# Minibinder mutations against a DUF4440 domain-containing protein

Target, a DUF4440 domain-containing protein: MVHSYQQNKSDTISTIVEAVNVEALQDALALRRNVFIQGYLSQDFKAIETTLADNFRFVNGKAIHTRDSWHEILHNLWQSRDWQSQPLLPDRVRYHFFSLTECMITLYYKHEPTANVMQELWMQDDSVCYMRYGA

Starting binder: MEGELDPEFYDRVQELAEELLEENPVKTLEDAEKVINELIKRIKEEFPELKNLERYANIFAKIYIEAGRDGLIPFFQEVSLEYQESKEKQ

All structures and outcomes here come from a structure prediction model, and no binding was measured.

## Helix 3 and the N-terminal loop

Q: Binder Arg55, on helix 3, lies against target Phe98 and forms a salt bridge with target Glu102. What does p.Arg55Ala do?

A: Predicted affinity falls sharply, and the model can no longer place the binder reliably. Alanine has neither the reach nor the charge of arginine, so it probably gives up both interactions. Arg55 stays.

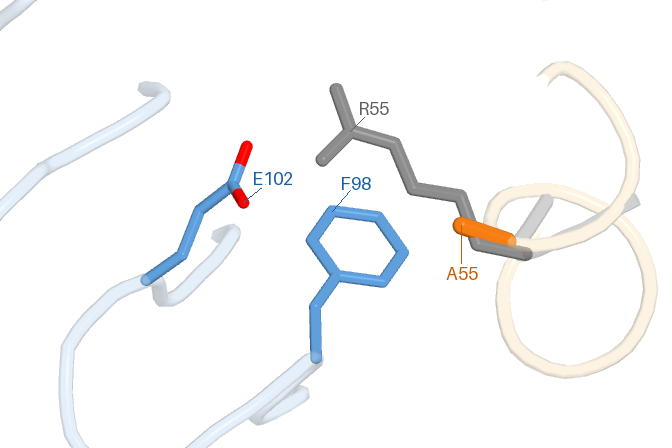
The p.Arg55Ala variant laid onto the parent's pose, with the old side chain in gray, the new one in orange, and target Phe98 and Glu102 in blue. Throughout, dashed lines are the polar contacts of just the one model drawn; the text follows the consensus of the predictions, so the two can differ.

Q: Further along helix 3, binder Ile63 touches target Thr106. How does p.Ile63His fare?

A: Predicted affinity is about the same, so the parent sequence keeps Ile63. Histidine contacts target Thr106 and Val117 and hydrogen-bonds to target Tyr108 and Gln119. However, Tyr108 loses its hydrogen bond with binder Glu66 and its contact with binder Ala67, while binder Lys62 comes near the similarly charged target Arg94. The gains and costs may cancel.

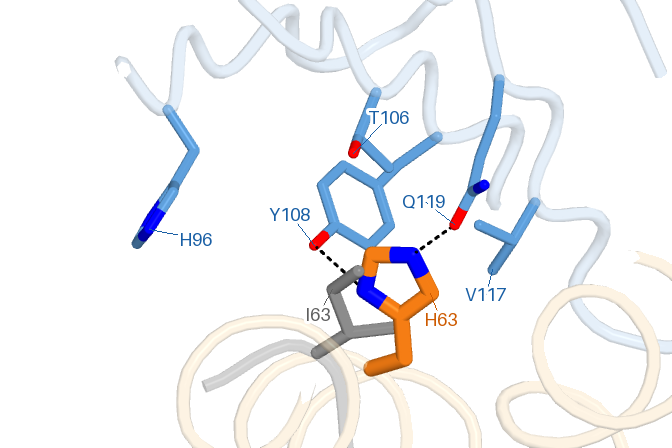
The p.Ile63His site with target His96, Thr106, Tyr108, Val117 and Gln119.

Q: Binder Gly3, in the N-terminal loop, shares a backbone hydrogen bond with target Ile64. What follows from p.Gly3Ile?

A: The variant is far less likely to bind, by the model, and has no dependable position on the target. A bulky, branched side chain may keep the loop from pairing with the target's strand as flexible glycine does. Gly3 remains.

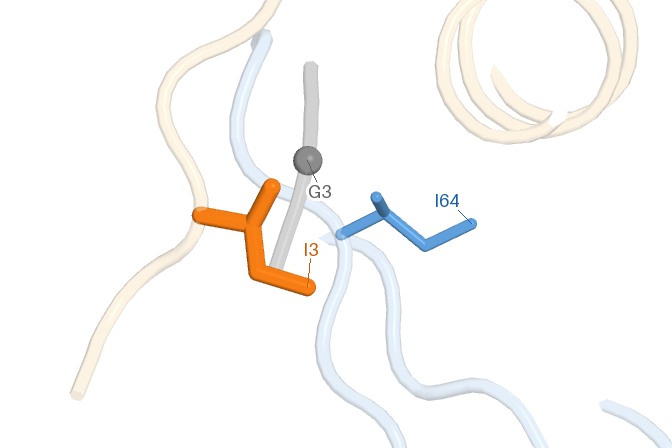
The p.Gly3Ile site beside target Ile64.

Q: Binder Ile59, on helix 3, rests against target His96 and Phe98. What happens with p.Ile59Val?

A: Predicted affinity rises, and this variant becomes the parent sequence. Valine touches the same two residues, so the contacts alone do not explain the gain. Being one carbon smaller, it may fit the target's strand more comfortably while staying hydrophobic.

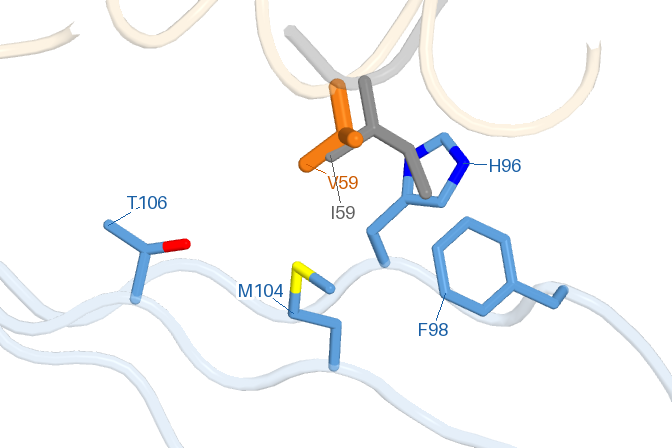
The p.Ile59Val site with target His96, Phe98, Met104 and Thr106.

## Helices 3 and 4 across the target's strands

Q: On helix 4, binder Leu81 sits among target Arg57, Ile64 and Tyr133. What is the effect of p.Leu81Glu?

A: This step brings a large fall in predicted affinity, leaving the binding arrangement uncertain. Glutamate might seem a good partner for Arg57, but burying a charge beside Ile64 and Tyr133 probably costs more than that pairing could repay. Leu81 is kept.

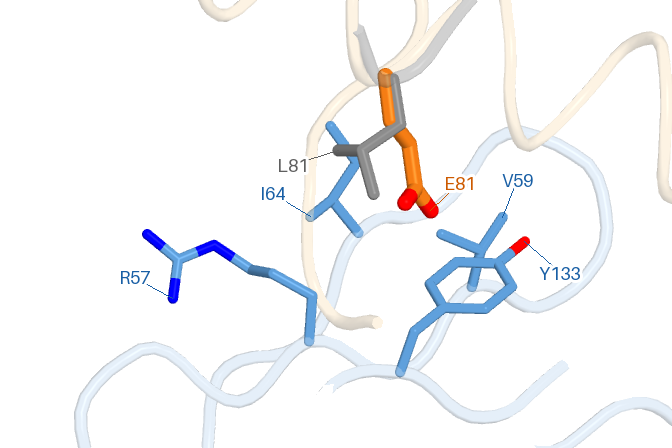
The p.Leu81Glu variant laid onto the parent's pose, with target Arg57, Val59, Ile64 and Tyr133.

Q: Binder Tyr56, on helix 3, leans on target Phe98. How does p.Tyr56Met compare?

A: By the model, it is less likely to bind. Methionine only grazes Phe98, and binder Leu81 loses contact with target Arg57. Looser packing may be responsible, and the mutation is dropped.

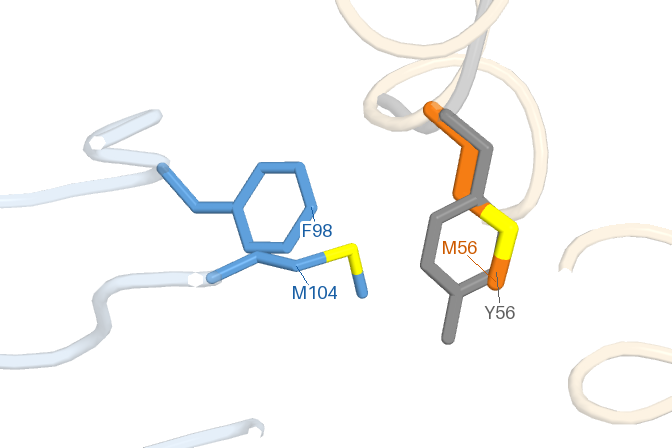
The p.Tyr56Met site with target Phe98 and Met104.

Q: In the parent sequence, binder Glu78 on helix 4 contacts target Tyr133. What does p.Glu78Phe do?

A: Predicted affinity rises. Phenylalanine keeps the Tyr133 contact and adds target Met104, although binder Arg55 slips off target Phe98. A hydrophobic ring likely suits this methionine and tyrosine surface better than a carboxylate does. Phe78 joins Val59 in the parent sequence.

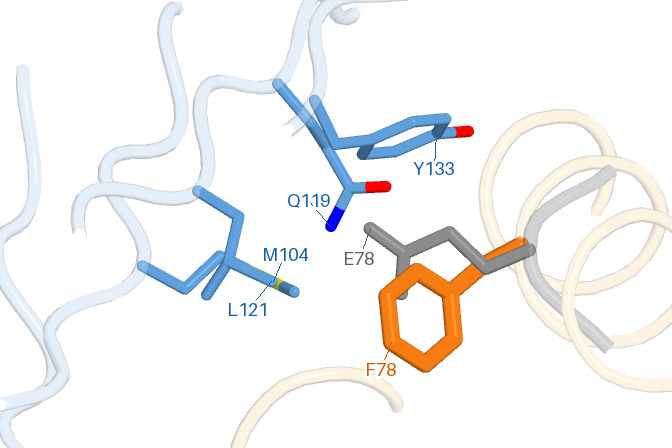
The p.Glu78Phe site with target Met104, Gln119, Leu121 and Tyr133.

Q: Binder Asn58, on helix 3, has no consistent partner on the target. What comes of p.Asn58His?

A: The model finds it about as likely to bind. Histidine forms no lasting contact either, which suggests that the position lies outside the working interface. Asn58 stays.

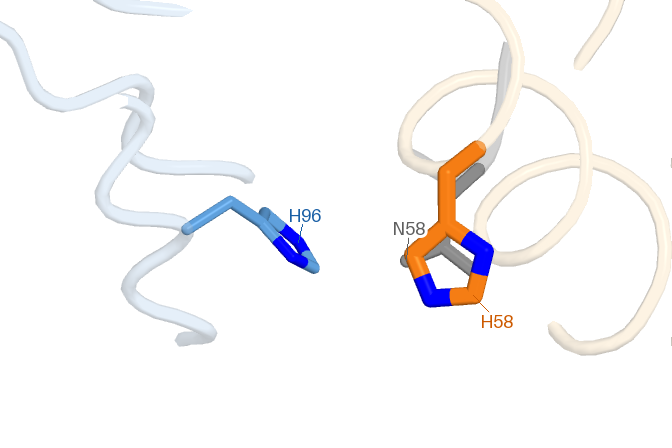
The p.Asn58His site with target His96.

Q: Binder Pro74, on helix 4, lies against target Val117 and Gln119. What changes with p.Pro74Tyr?

A: Predicted affinity holds roughly steady, and Pro74 is retained. Tyrosine keeps both contacts, reaches target Ala135 and hydrogen-bonds to the Val117 backbone. Binder Asp70 gains a hydrogen bond to target Thr114, and binder Gln77 settles against target Gly61, while binder Ala67 leaves target Tyr108. The contacts do not show why these additions bring no clear benefit.

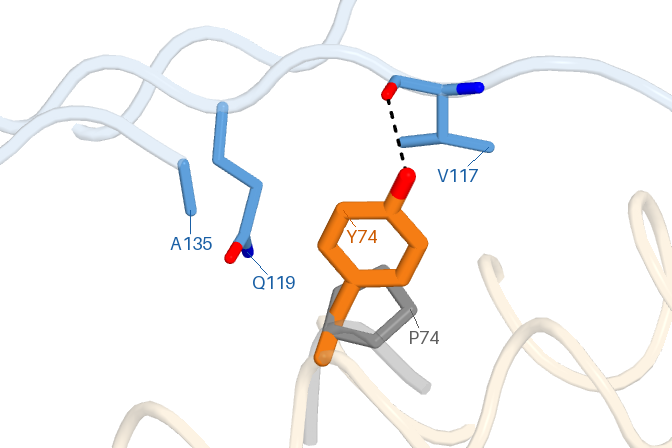
The p.Pro74Tyr site with target Val117, Gln119 and Ala135.

## Beside target Phe98 and Glu102

Q: Binder Tyr56 now touches target Phe98 and also hydrogen-bonds to target Glu102. How does p.Tyr56Ile fare?

A: There is little change in predicted affinity. Isoleucine stays against Phe98 without the hydrogen bond, suggesting that neither that bond nor an aromatic ring is essential here. The parent sequence keeps tyrosine.

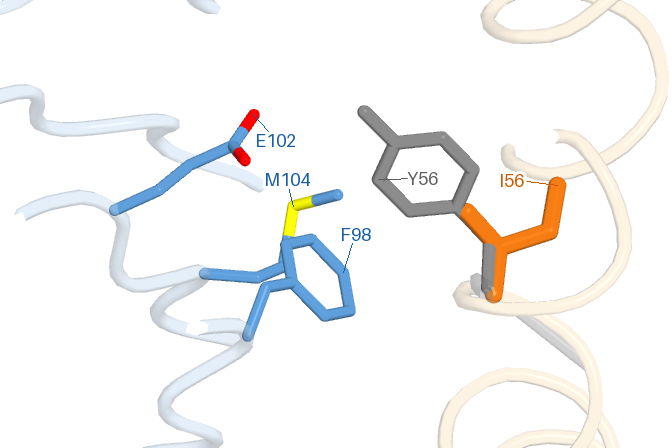
The p.Tyr56Ile site with target Phe98, Glu102 and Met104.

Q: What about p.Tyr56Phe, which keeps the ring that meets target Phe98 and removes the hydroxyl that meets target Glu102?

A: Predicted affinity falls, so Tyr56 stays. Phenylalanine touches target Phe98 and Met104. Binder Arg55 gains packing with target Phe98 and Glu102, and binder Phe78 with target Gln119, while binder Pro74 loses target Val117. The missing hydrogen bond cannot be the whole reason, since isoleucine lacks it too, and the contacts leave the difference unexplained.

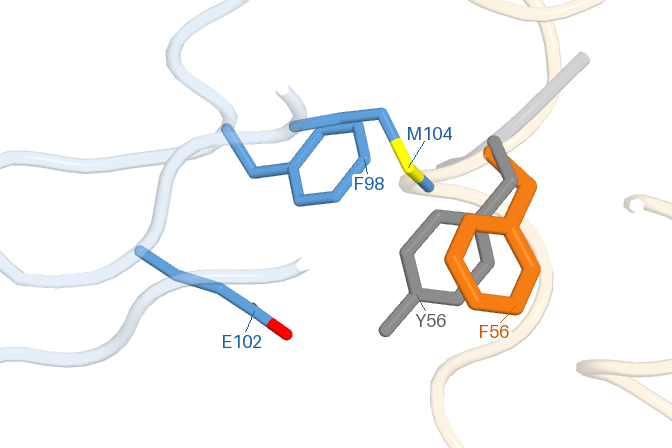
The p.Tyr56Phe site with target Phe98, Glu102 and Met104.

## The ends of helix 4

Q: Early in helix 4, binder Asp70 touches Ala115 of the target. What does the charge reversal p.Asp70Lys do?

A: Predicted affinity hardly moves. Lysine only brushes target Thr114 and Asn116, so charge probably matters little at this edge. The mutation is not carried forward.

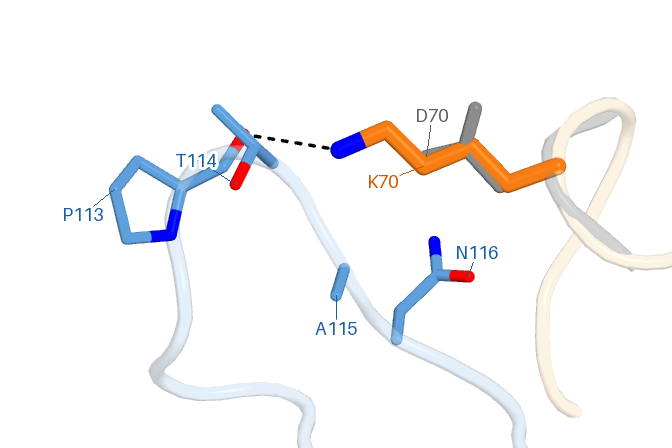
The p.Asp70Lys site with target Pro113, Thr114, Ala115 and Asn116.

Q: Toward the helix's other end, binder Glu85 forms a salt bridge with target Arg132. What follows from p.Glu85Gln?

A: The variant is about as likely to bind, by the model. Neutral glutamine loses the salt bridge and makes only glancing contact with target Arg57 and Arg132. Ion pairs exposed to water often contribute little, which may apply here. Glu85 remains.

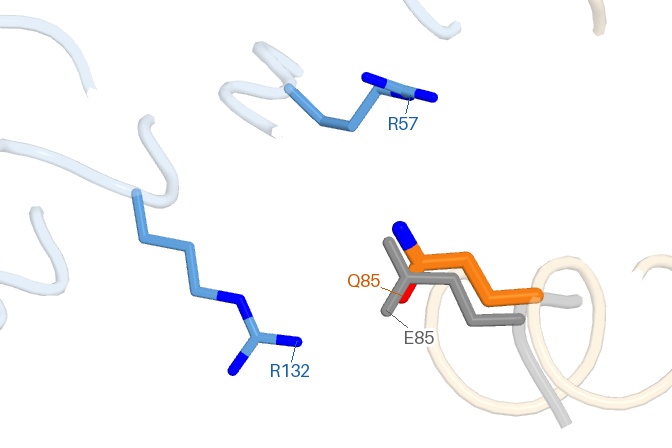
The p.Glu85Gln site with target Arg57 and Arg132.

## Helix 3 near target His96 and Thr106

Q: Binder Val59 rests on target His96 and Phe98. How does p.Val59Gln compare?

A: The model rates it less likely to bind, and valine is kept. Glutamine hydrogen-bonds to target His96 and Thr106 but loses Phe98. Together with valine's advantage over isoleucine, this suggests that compact hydrophobic packing is worth more here than polar contacts.

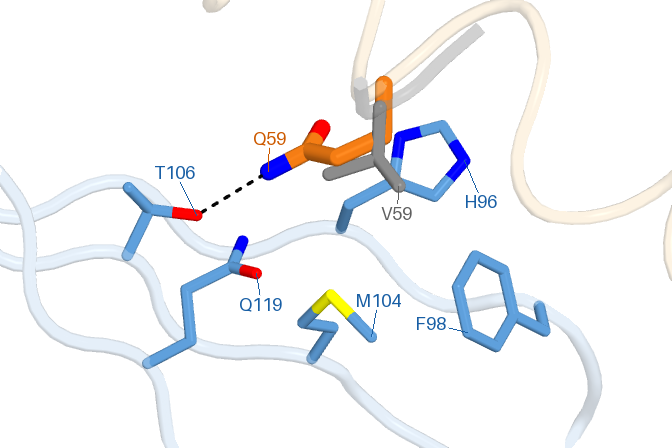
The p.Val59Gln site with target His96, Phe98, Met104, Thr106 and Gln119.

Q: Binder Asn58 still has no regular contact with the target. What happens when p.Asn58Asp adds a negative charge?

A: This step leaves predicted affinity essentially unchanged. Like histidine, aspartate finds no stable partner, which probably explains the tolerance. The parent sequence stands.

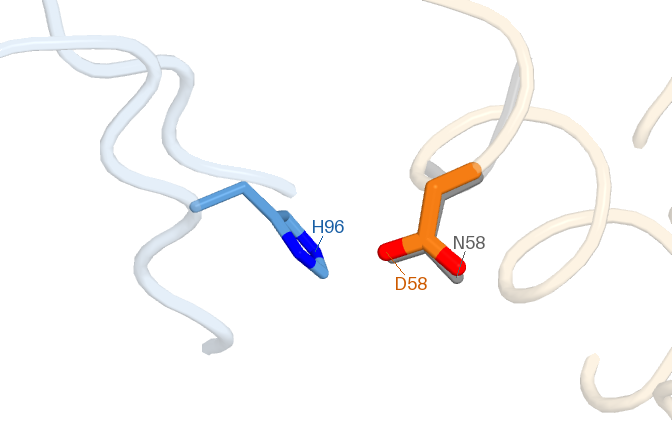
The p.Asn58Asp site with target His96.

Q: Binder Ile63 still lies against target Thr106. What does p.Ile63Asn do?

A: Predicted affinity rises, and the mutation is kept. Asparagine trades the Thr106 contact for hydrogen bonds to target Tyr108 and Gln119. Binder Leu5, Arg55 and Tyr56 gain contacts with target Val59, Phe98 and Met104, respectively, while binder Ala67 leaves Tyr108. Histidine bonds to the same pair in the starting binder without a gain, so the smaller amide may fit with less disturbance, though the two parent sequences differ.

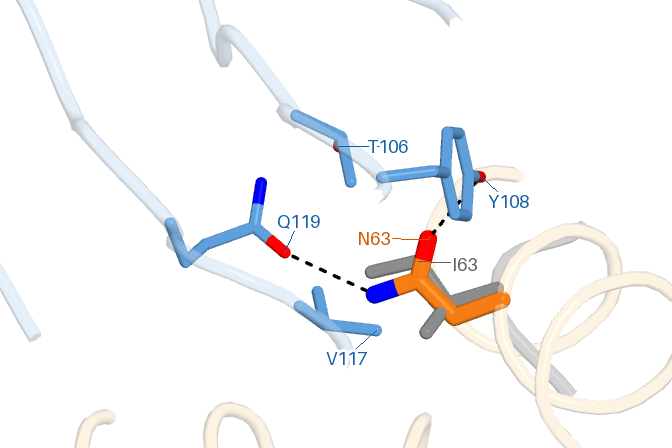
The p.Ile63Asn site with target Thr106, Tyr108, Val117 and Gln119.

## The whole interface

The best design of the series combines p.Ile59Val, p.Ile63Asn and p.Glu78Phe, and its predicted affinity is far above that of the starting binder.

Its sequence: MEGELDPEFYDRVQELAEELLEENPVKTLEDAEKVINELIKRIKEEFPELKNLERYANVFAKNYIEAGRDGLIPFFQFVSLEYQESKEKQ

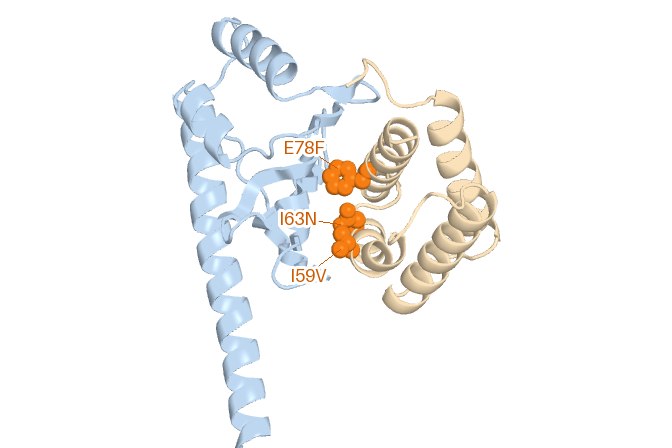
The final complex, with the target in pale blue, the binder in pale orange and the side chains that differ from the start as orange spheres.

The predictions favor a binder that covers the target's strands with well-fitted hydrophobic side chains. These are a compact Val59 against target His96, Phe98 and Met104, an aromatic Phe78 against target Met104 and Tyr133, and Leu81 beside target Ile64 and Tyr133. For polar contacts, they favor binder Arg55 paired with target Glu102, a small amide at binder position 63 bonding to target Tyr108 and Gln119, and binder Gly3 where the loop's backbone meets target Ile64.

Binder position 56 does about equally well with tyrosine or isoleucine, and positions 58, 70, 74 and 85 tolerate the mutations tried. The choices to avoid in the binder, by the model, are a branched side chain at 3, alanine at 55, methionine or phenylalanine at 56, a longer polar residue at 59 and a negative charge at 81.